Mutating a nanobody against bacterial glutaredoxin

Our target is a bacterial glutaredoxin, with this sequence: MSGITIYTKKHCSYCVQAKVLLQSKEYLFHEISLEAHPELLLEVMERSGQRTVPQIFVGNQSVGGFTELFQKISNGEFDALIQPST

Our starting binder is a nanobody, numbered straight along its chain: QVQLVETGGGLVQPGGSLRLSCTASGFTVGDYNMYWVRQAPGKGLEWLSGIYADDGSTSYARSVKGRFTISRDNAKNTLYLQMNSLQPDDTAVYFCVKWGPDPETGIDRLYWGQGTQVTVSS

Co-folded model of the target and the binder:
Amino acid sequence: MSGITIYTKKHCSYCVQAKVLLQSKEYLFHEISLEAHPELLLEVMERSGQRTVPQIFVGNQSVGGFTELFQKISNGEFDALIQPST
Amino acid sequence: QVQLVETGGGLVQPGGSLRLSCTASGFTVGDYNMYWVRQAPGKGLEWLSGIYADDGSTSYARSVKGRFTISRDNAKNTLYLQMNSLQPDDTAVYFCVKWGPDPETGIDRLYWGQGTQVTVSS
């Protein structure tokens, strides 16, 4: 089972928008503040290939930031990421 | 635009001390989260310490806690890292990092300096 993780910081409008989007679709997610966990900051940037927040992951797979999340939810690709293959 | 220039690196003997400086331009150091990060030869990036804009609090990686001290001088727009009890495995390039919004997009990102070399050897 692939879980959703969102990495955020304070005063981040796109972080708020990403969480609202996930909540509006009733996706369960785990939020990690990179300010509370600064040791994770560089790892998250390397794993995503991006230097921005928010960063969303499904399991170990990088979704990207808010724009990528929105696009993948809109086109159905996000649901494919979170469901196990049989 | 945003610039970070690290100085103060060099060769030091084991047990020695160095103070690194990071002079910022294009922003005020005290307004943003600032970090020190290092990269040892053949290794990935390691976050070392941060000083936070909202309350001025500091945080340290376990590997350097008690030996390194982050500070800032807002009048000189400069971030510091005092490094004591240096050992050979502290040998690395040390980077100053700003975390804050891109002024054009508002999206938070990291801004890096060029780095300064610290070598701990007999």

Nothing here is measured at the bench; every structure and every change in binding is a computed prediction.

We begin in the binder's CDR3 loop, with I to L at position 107. Following this mutation, the binder is predicted to bind about as well as before. Neither version settles into a reliable position on the target, so we have no contacts to compare and learn little about the side chain itself. The starting design remains our reference, the best design so far, on which each new mutant is built and against which it is judged.

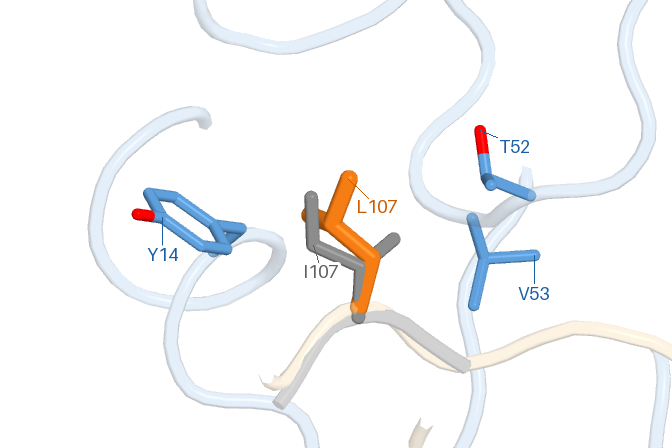
I to L at binder position 107, with the old side chain in gray, the new one in orange, and target residues Y14, T52 and V53 in blue. Dashes in these pictures mark polar contacts in a single prediction; some don't hold up in repeat predictions, and the text doesn't count them.

Next door, we have D to E at position 108. We can annotate this one as strongly affinity-enhancing in the prediction. The binder now takes up a well-defined position, with E108 lying against the target's K9, C12 and V53. It forms a salt bridge with K9, and its backbone hydrogen-bonds to the backbone of V53. Aspartate and glutamate carry the same charge, so the gain probably comes from the extra methylene group, which adds reach and packing surface. This mutant becomes the reference.

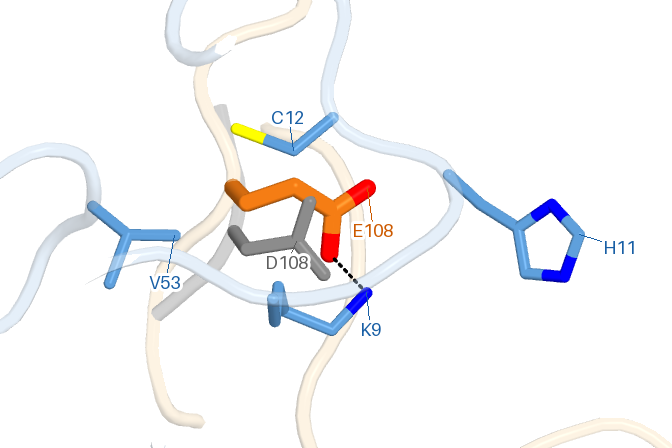
D to E at binder position 108, with target residues K9, H11, C12 and V53.

Now take I to N at position 107. This mutant's predicted binding falls far short of the reference. In the reference, isoleucine rests against the target's Y14 and T52, and with asparagine the binder can no longer be placed with any certainty. An aromatic ring and a threonine methyl group make good neighbours for a hydrocarbon side chain, and a polar amide is presumably a poor substitute. We keep I107.

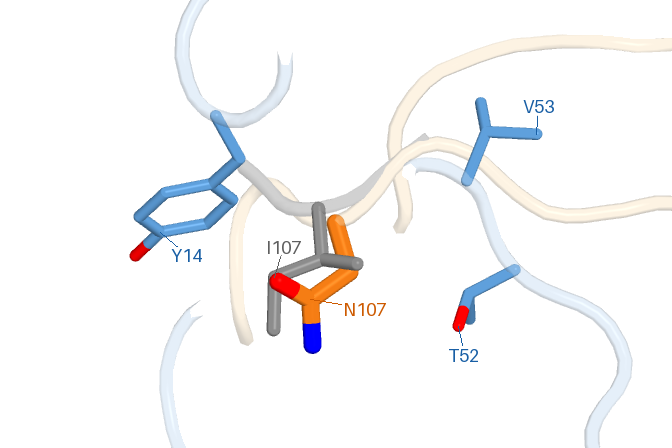
I to N at binder position 107, beside the target's Y14, T52 and V53.

Further along CDR3 comes L to F at position 110. Carrying this mutation, the binder is expected to attach far less firmly. The leucine nestles against L41 and M45 on a target helix, while its backbone hydrogen-bonds to the backbone of the target's R51. With phenylalanine, no dependable complex emerges. Both residues are hydrophobic, so the likely trouble is shape, with a rigid ring too bulky for the space. Leucine stays.

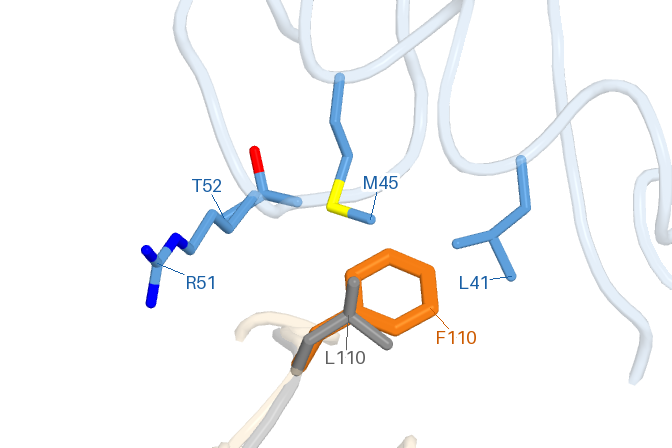
L to F at binder position 110, among target residues L41, M45, R51 and T52.

Let's move to CDR2, and Y to R at position 52. Following this change, the binder binds more weakly in the prediction. The tyrosine lies against the target's E35, so you might expect an arginine to find a salt bridge there. Instead, it ends up near the target's K10, positive charge beside positive charge, and that repulsion is a plausible cause. Elsewhere, the binder's W112 loses its contact with the target's R51. The reference stands.

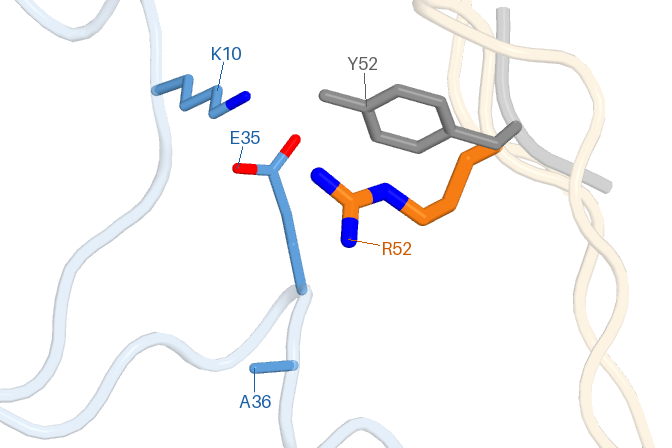
Y to R at binder position 52, with the target's K10, E35 and A36.

In CDR1, we have N to K at position 33. Here the predicted effect is sharply affinity-reducing. The asparagine makes a hydrogen bond to the target's E35, whereas the lysine mutant has no well-defined placement at all. Opposite charges look attractive on paper, but lysine may simply be too long for a spot where a short side chain already reaches its partner. We leave this mutation behind.

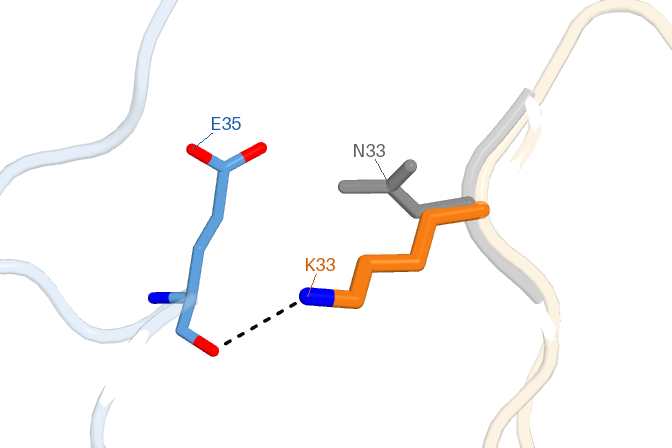
N to K at binder position 33, with target residue E35.

Staying at that site, consider N to T at position 33. This mutant's computed binding far outperforms the reference. Threonine hydrogen-bonds to the target's E35, just as asparagine does, and elsewhere the binder's V37 loses contact with the target's L42. Those contacts don't explain so large a gain. Perhaps the compact, branched threonine holds its hydrogen-bonding group in place more easily, but that is a guess. T33 joins E108 in the new reference.

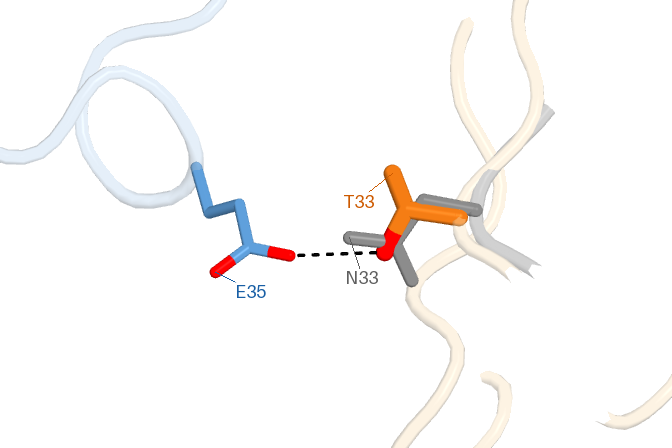
N to T at binder position 33, with target residue E35.

On this new background, we return to I to N at position 107. Carrying it, the binder is predicted to hold the target much less firmly. This time we can inspect the complex, and asparagine touches the same target residues as isoleucine, Y14 and T52. The binder's Y52 gains a hydrogen bond to the backbone of the target's E35, while the binder's W99 loses contact with T52. Touching the same neighbours seems not to be enough, probably because an amide gives up water there without finding a hydrogen-bonding partner. Again we keep isoleucine.

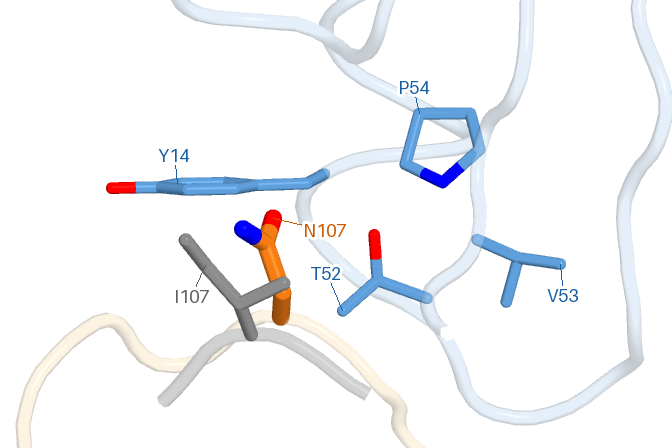
I to N at binder position 107, with target residues Y14, T52, V53 and P54.

Back in CDR2, the mutation is Y to L at position 52. Following it, the binder is predicted to bind more strongly. Leucine sits against the target's E35, as tyrosine does, and the differences appear around it. The binder's T33 now packs against E35 too, and the binder's Y35 gains a hydrogen bond to the backbone of the target's L34. A reasonable reading is that a smaller, uncharged side chain lets CDR1 settle closer. We carry L52 forward in the reference.

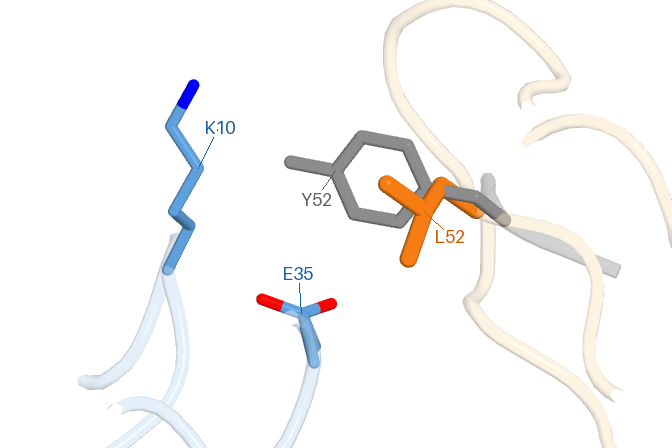
Y to L at binder position 52, beside the target's K10 and E35.

Close by is D to G at position 54. The annotation from the prediction is roughly affinity-neutral. Aspartate forms a salt bridge with the target's K10 and a hydrogen bond to its H11, while glycine keeps no lasting contact with the target. How can that loss cost so little? Polar contacts compete with water, and these may earn back only about what they cost to form. With no clear gain from the change, the reference keeps D54.

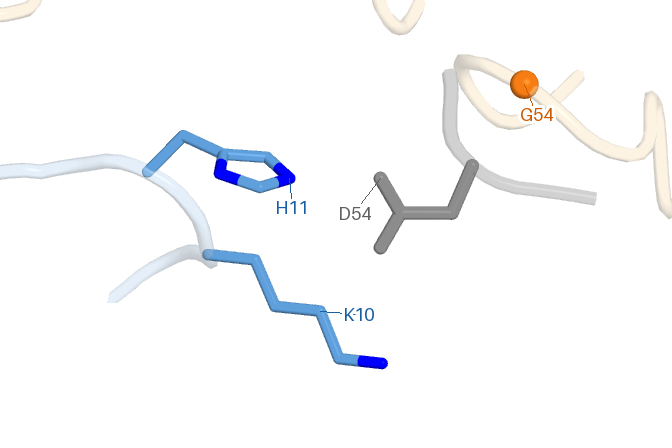
D to G at binder position 54, with target residues K10 and H11.

Now to CDR3, with L to W at position 110. This mutant's modelled binding underperforms the reference by a wide margin. In the current reference, leucine fits against the target's L41, M45 and R51 and keeps its backbone hydrogen bond to R51. With tryptophan, the binder finds no convincing way to sit on the target. As with phenylalanine, a large aromatic ring probably cannot be accommodated, and we stay with leucine.

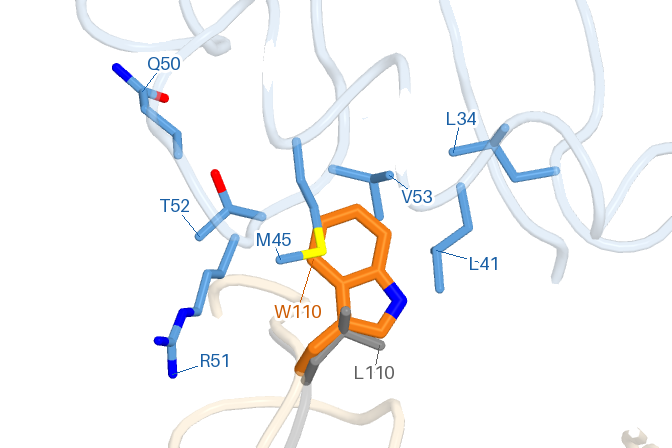
L to W at binder position 110, with surrounding target residues including L41, M45 and R51.

At the start of the same loop, we have W to L at position 99. Carrying this mutation, the binder is expected to attach less firmly. Tryptophan spans the site, touching L41 on the target's helix and K9, T52 and V53 in its loops. Leucine reaches only K9. The binder's V37 and W112 both pick up contact with the target's L42, but apparently that cannot replace the broad surface of the indole ring. W99 remains.

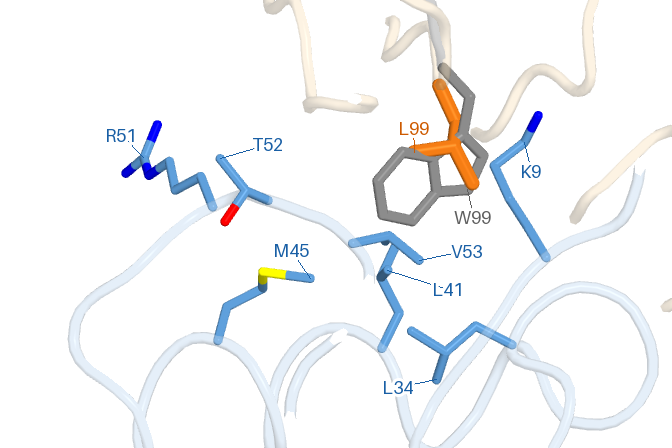
W to L at binder position 99, with target residues including K9, L41, T52 and V53.

What about L to V at position 110? Following this mutation, predicted binding is far weaker. Valine still touches the target's L41 and M45 and retains the backbone hydrogen bond with R51, but it no longer packs against R51. The binder's W99 also loses the target's T52, although the binder's R109 gains contact with T52 and its W112 with the target's L42. Valine is shorter and branches closer to the backbone, so it probably underfills a space that the aromatic rings overfill. The reference keeps leucine.

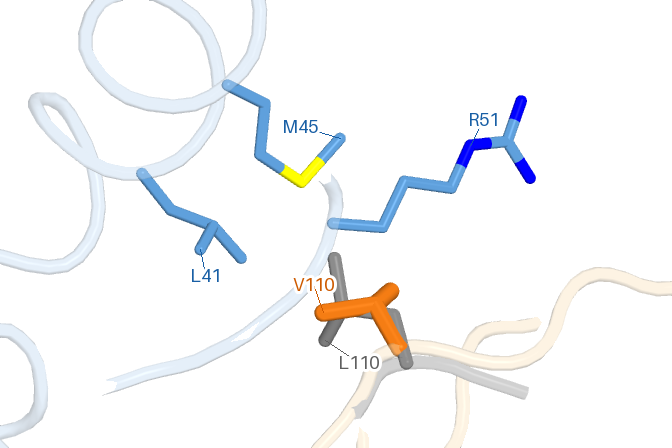
L to V at binder position 110, beside the target's L41, M45 and R51.

Also in CDR3 is G to N at position 106. We can mark this one as about neutral for predicted affinity. Glycine only grazes the target's Y14, and asparagine brushes S13 and Y14 just as lightly. The position seems to lie at the rim of the interface, where a side chain has room but little to do. The reference is unchanged.

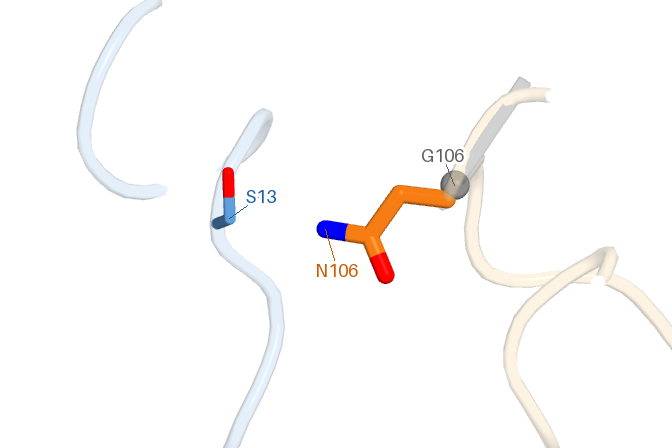
G to N at binder position 106, with target residue S13.

Over in CDR2, we have L to K at position 52. This mutant's predicted binding underperforms the reference. Where leucine packs against the target's E35, lysine makes only glancing contact with E35 and A36, and the binder's D54 loses its hydrogen bond to the target's H11. Like arginine before it, lysine forms no salt bridge with E35. Together they suggest that a long, positive side chain suits this spot less well than an uncharged one that packs. We keep L52.

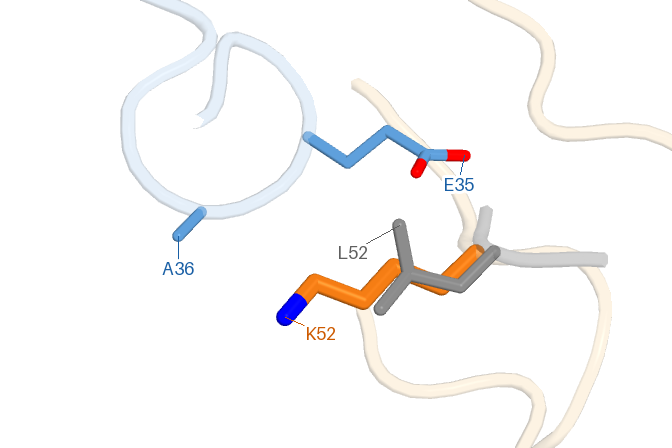
L to K at binder position 52, with the target's E35 and A36.

Now consider E to Q at position 108, in CDR3. Carrying it, the binder is predicted to attach with about equal firmness. Glutamine preserves the packing against the target's K9, C12 and V53, along with the backbone hydrogen bond to V53. The salt bridge with K9 becomes a hydrogen bond, and another forms to the backbone of the target's H11. Recall that aspartate has glutamate's charge without its length, whereas glutamine has the length without the charge. Reach therefore appears to be what matters most. The reference retains E108.

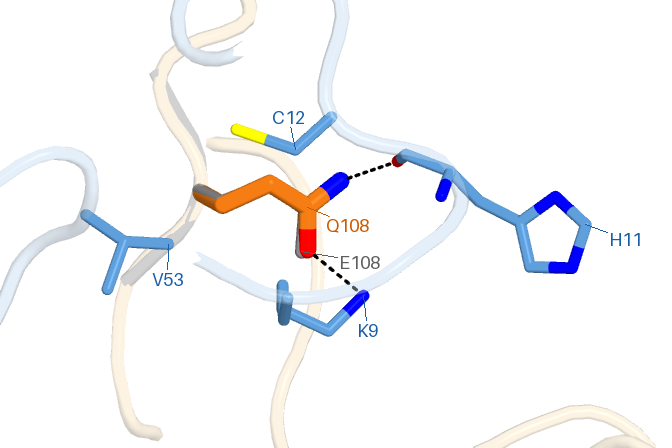
E to Q at binder position 108, with target residues K9, H11, C12 and V53.

That leaves the best design overall, which carries N to T at position 33, Y to L at position 52 and D to E at position 108. It is predicted to bind far better than the starting nanobody, and its interface is modelled with confidence.

Here is its sequence: QVQLVETGGGLVQPGGSLRLSCTASGFTVGDYTMYWVRQAPGKGLEWLSGILADDGSTSYARSVKGRFTISRDNAKNTLYLQMNSLQPDDTAVYFCVKWGPDPETGIERLYWGQGTQVTVSS

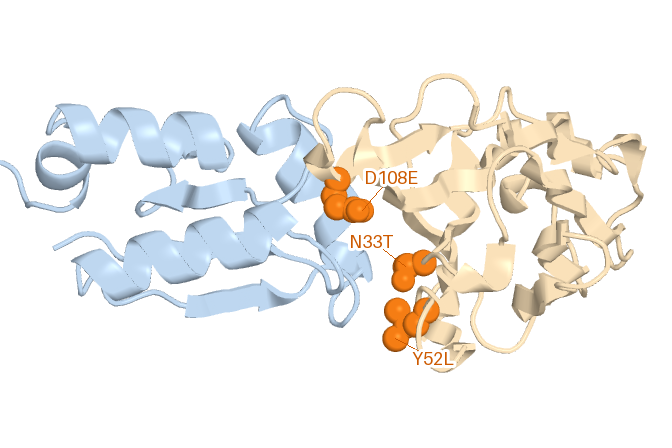
The whole final complex, with the target in pale blue, the binder in pale orange, and the mutated binder side chains T33, L52 and E108 as orange spheres.

So what does this glutaredoxin want from a binder? In CDR3, the predictions favor closely fitted hydrophobic side chains. That means a broad tryptophan at 99 to span the target's helix and loops, isoleucine at 107 against its Y14 and T52, and leucine at 110 against its L41, M45 and R51. At 108 they favor a polar side chain long enough to reach the target's K9, either glutamate or glutamine. Backbone hydrogen bonds from binder positions 108 and 110 tie the loop to the target's V53 and R51.

Around the target's E35, the predictions favor a small hydrogen-bonding threonine at binder position 33 and an uncharged leucine at 52. The binder's Y35, L45 and W47 meet the target's helix, and its W112 meets R51, though no mutant tests how much these contribute. Positions 54 and 106 tolerate the changes tried.

The choices to avoid, on these predictions, are an aromatic ring or the shorter valine at 110, a polar asparagine at 107, the short aspartate at 108 and the smaller leucine at 99. They also argue against a long, positively charged side chain at 33 or 52, however inviting the target's E35 may look.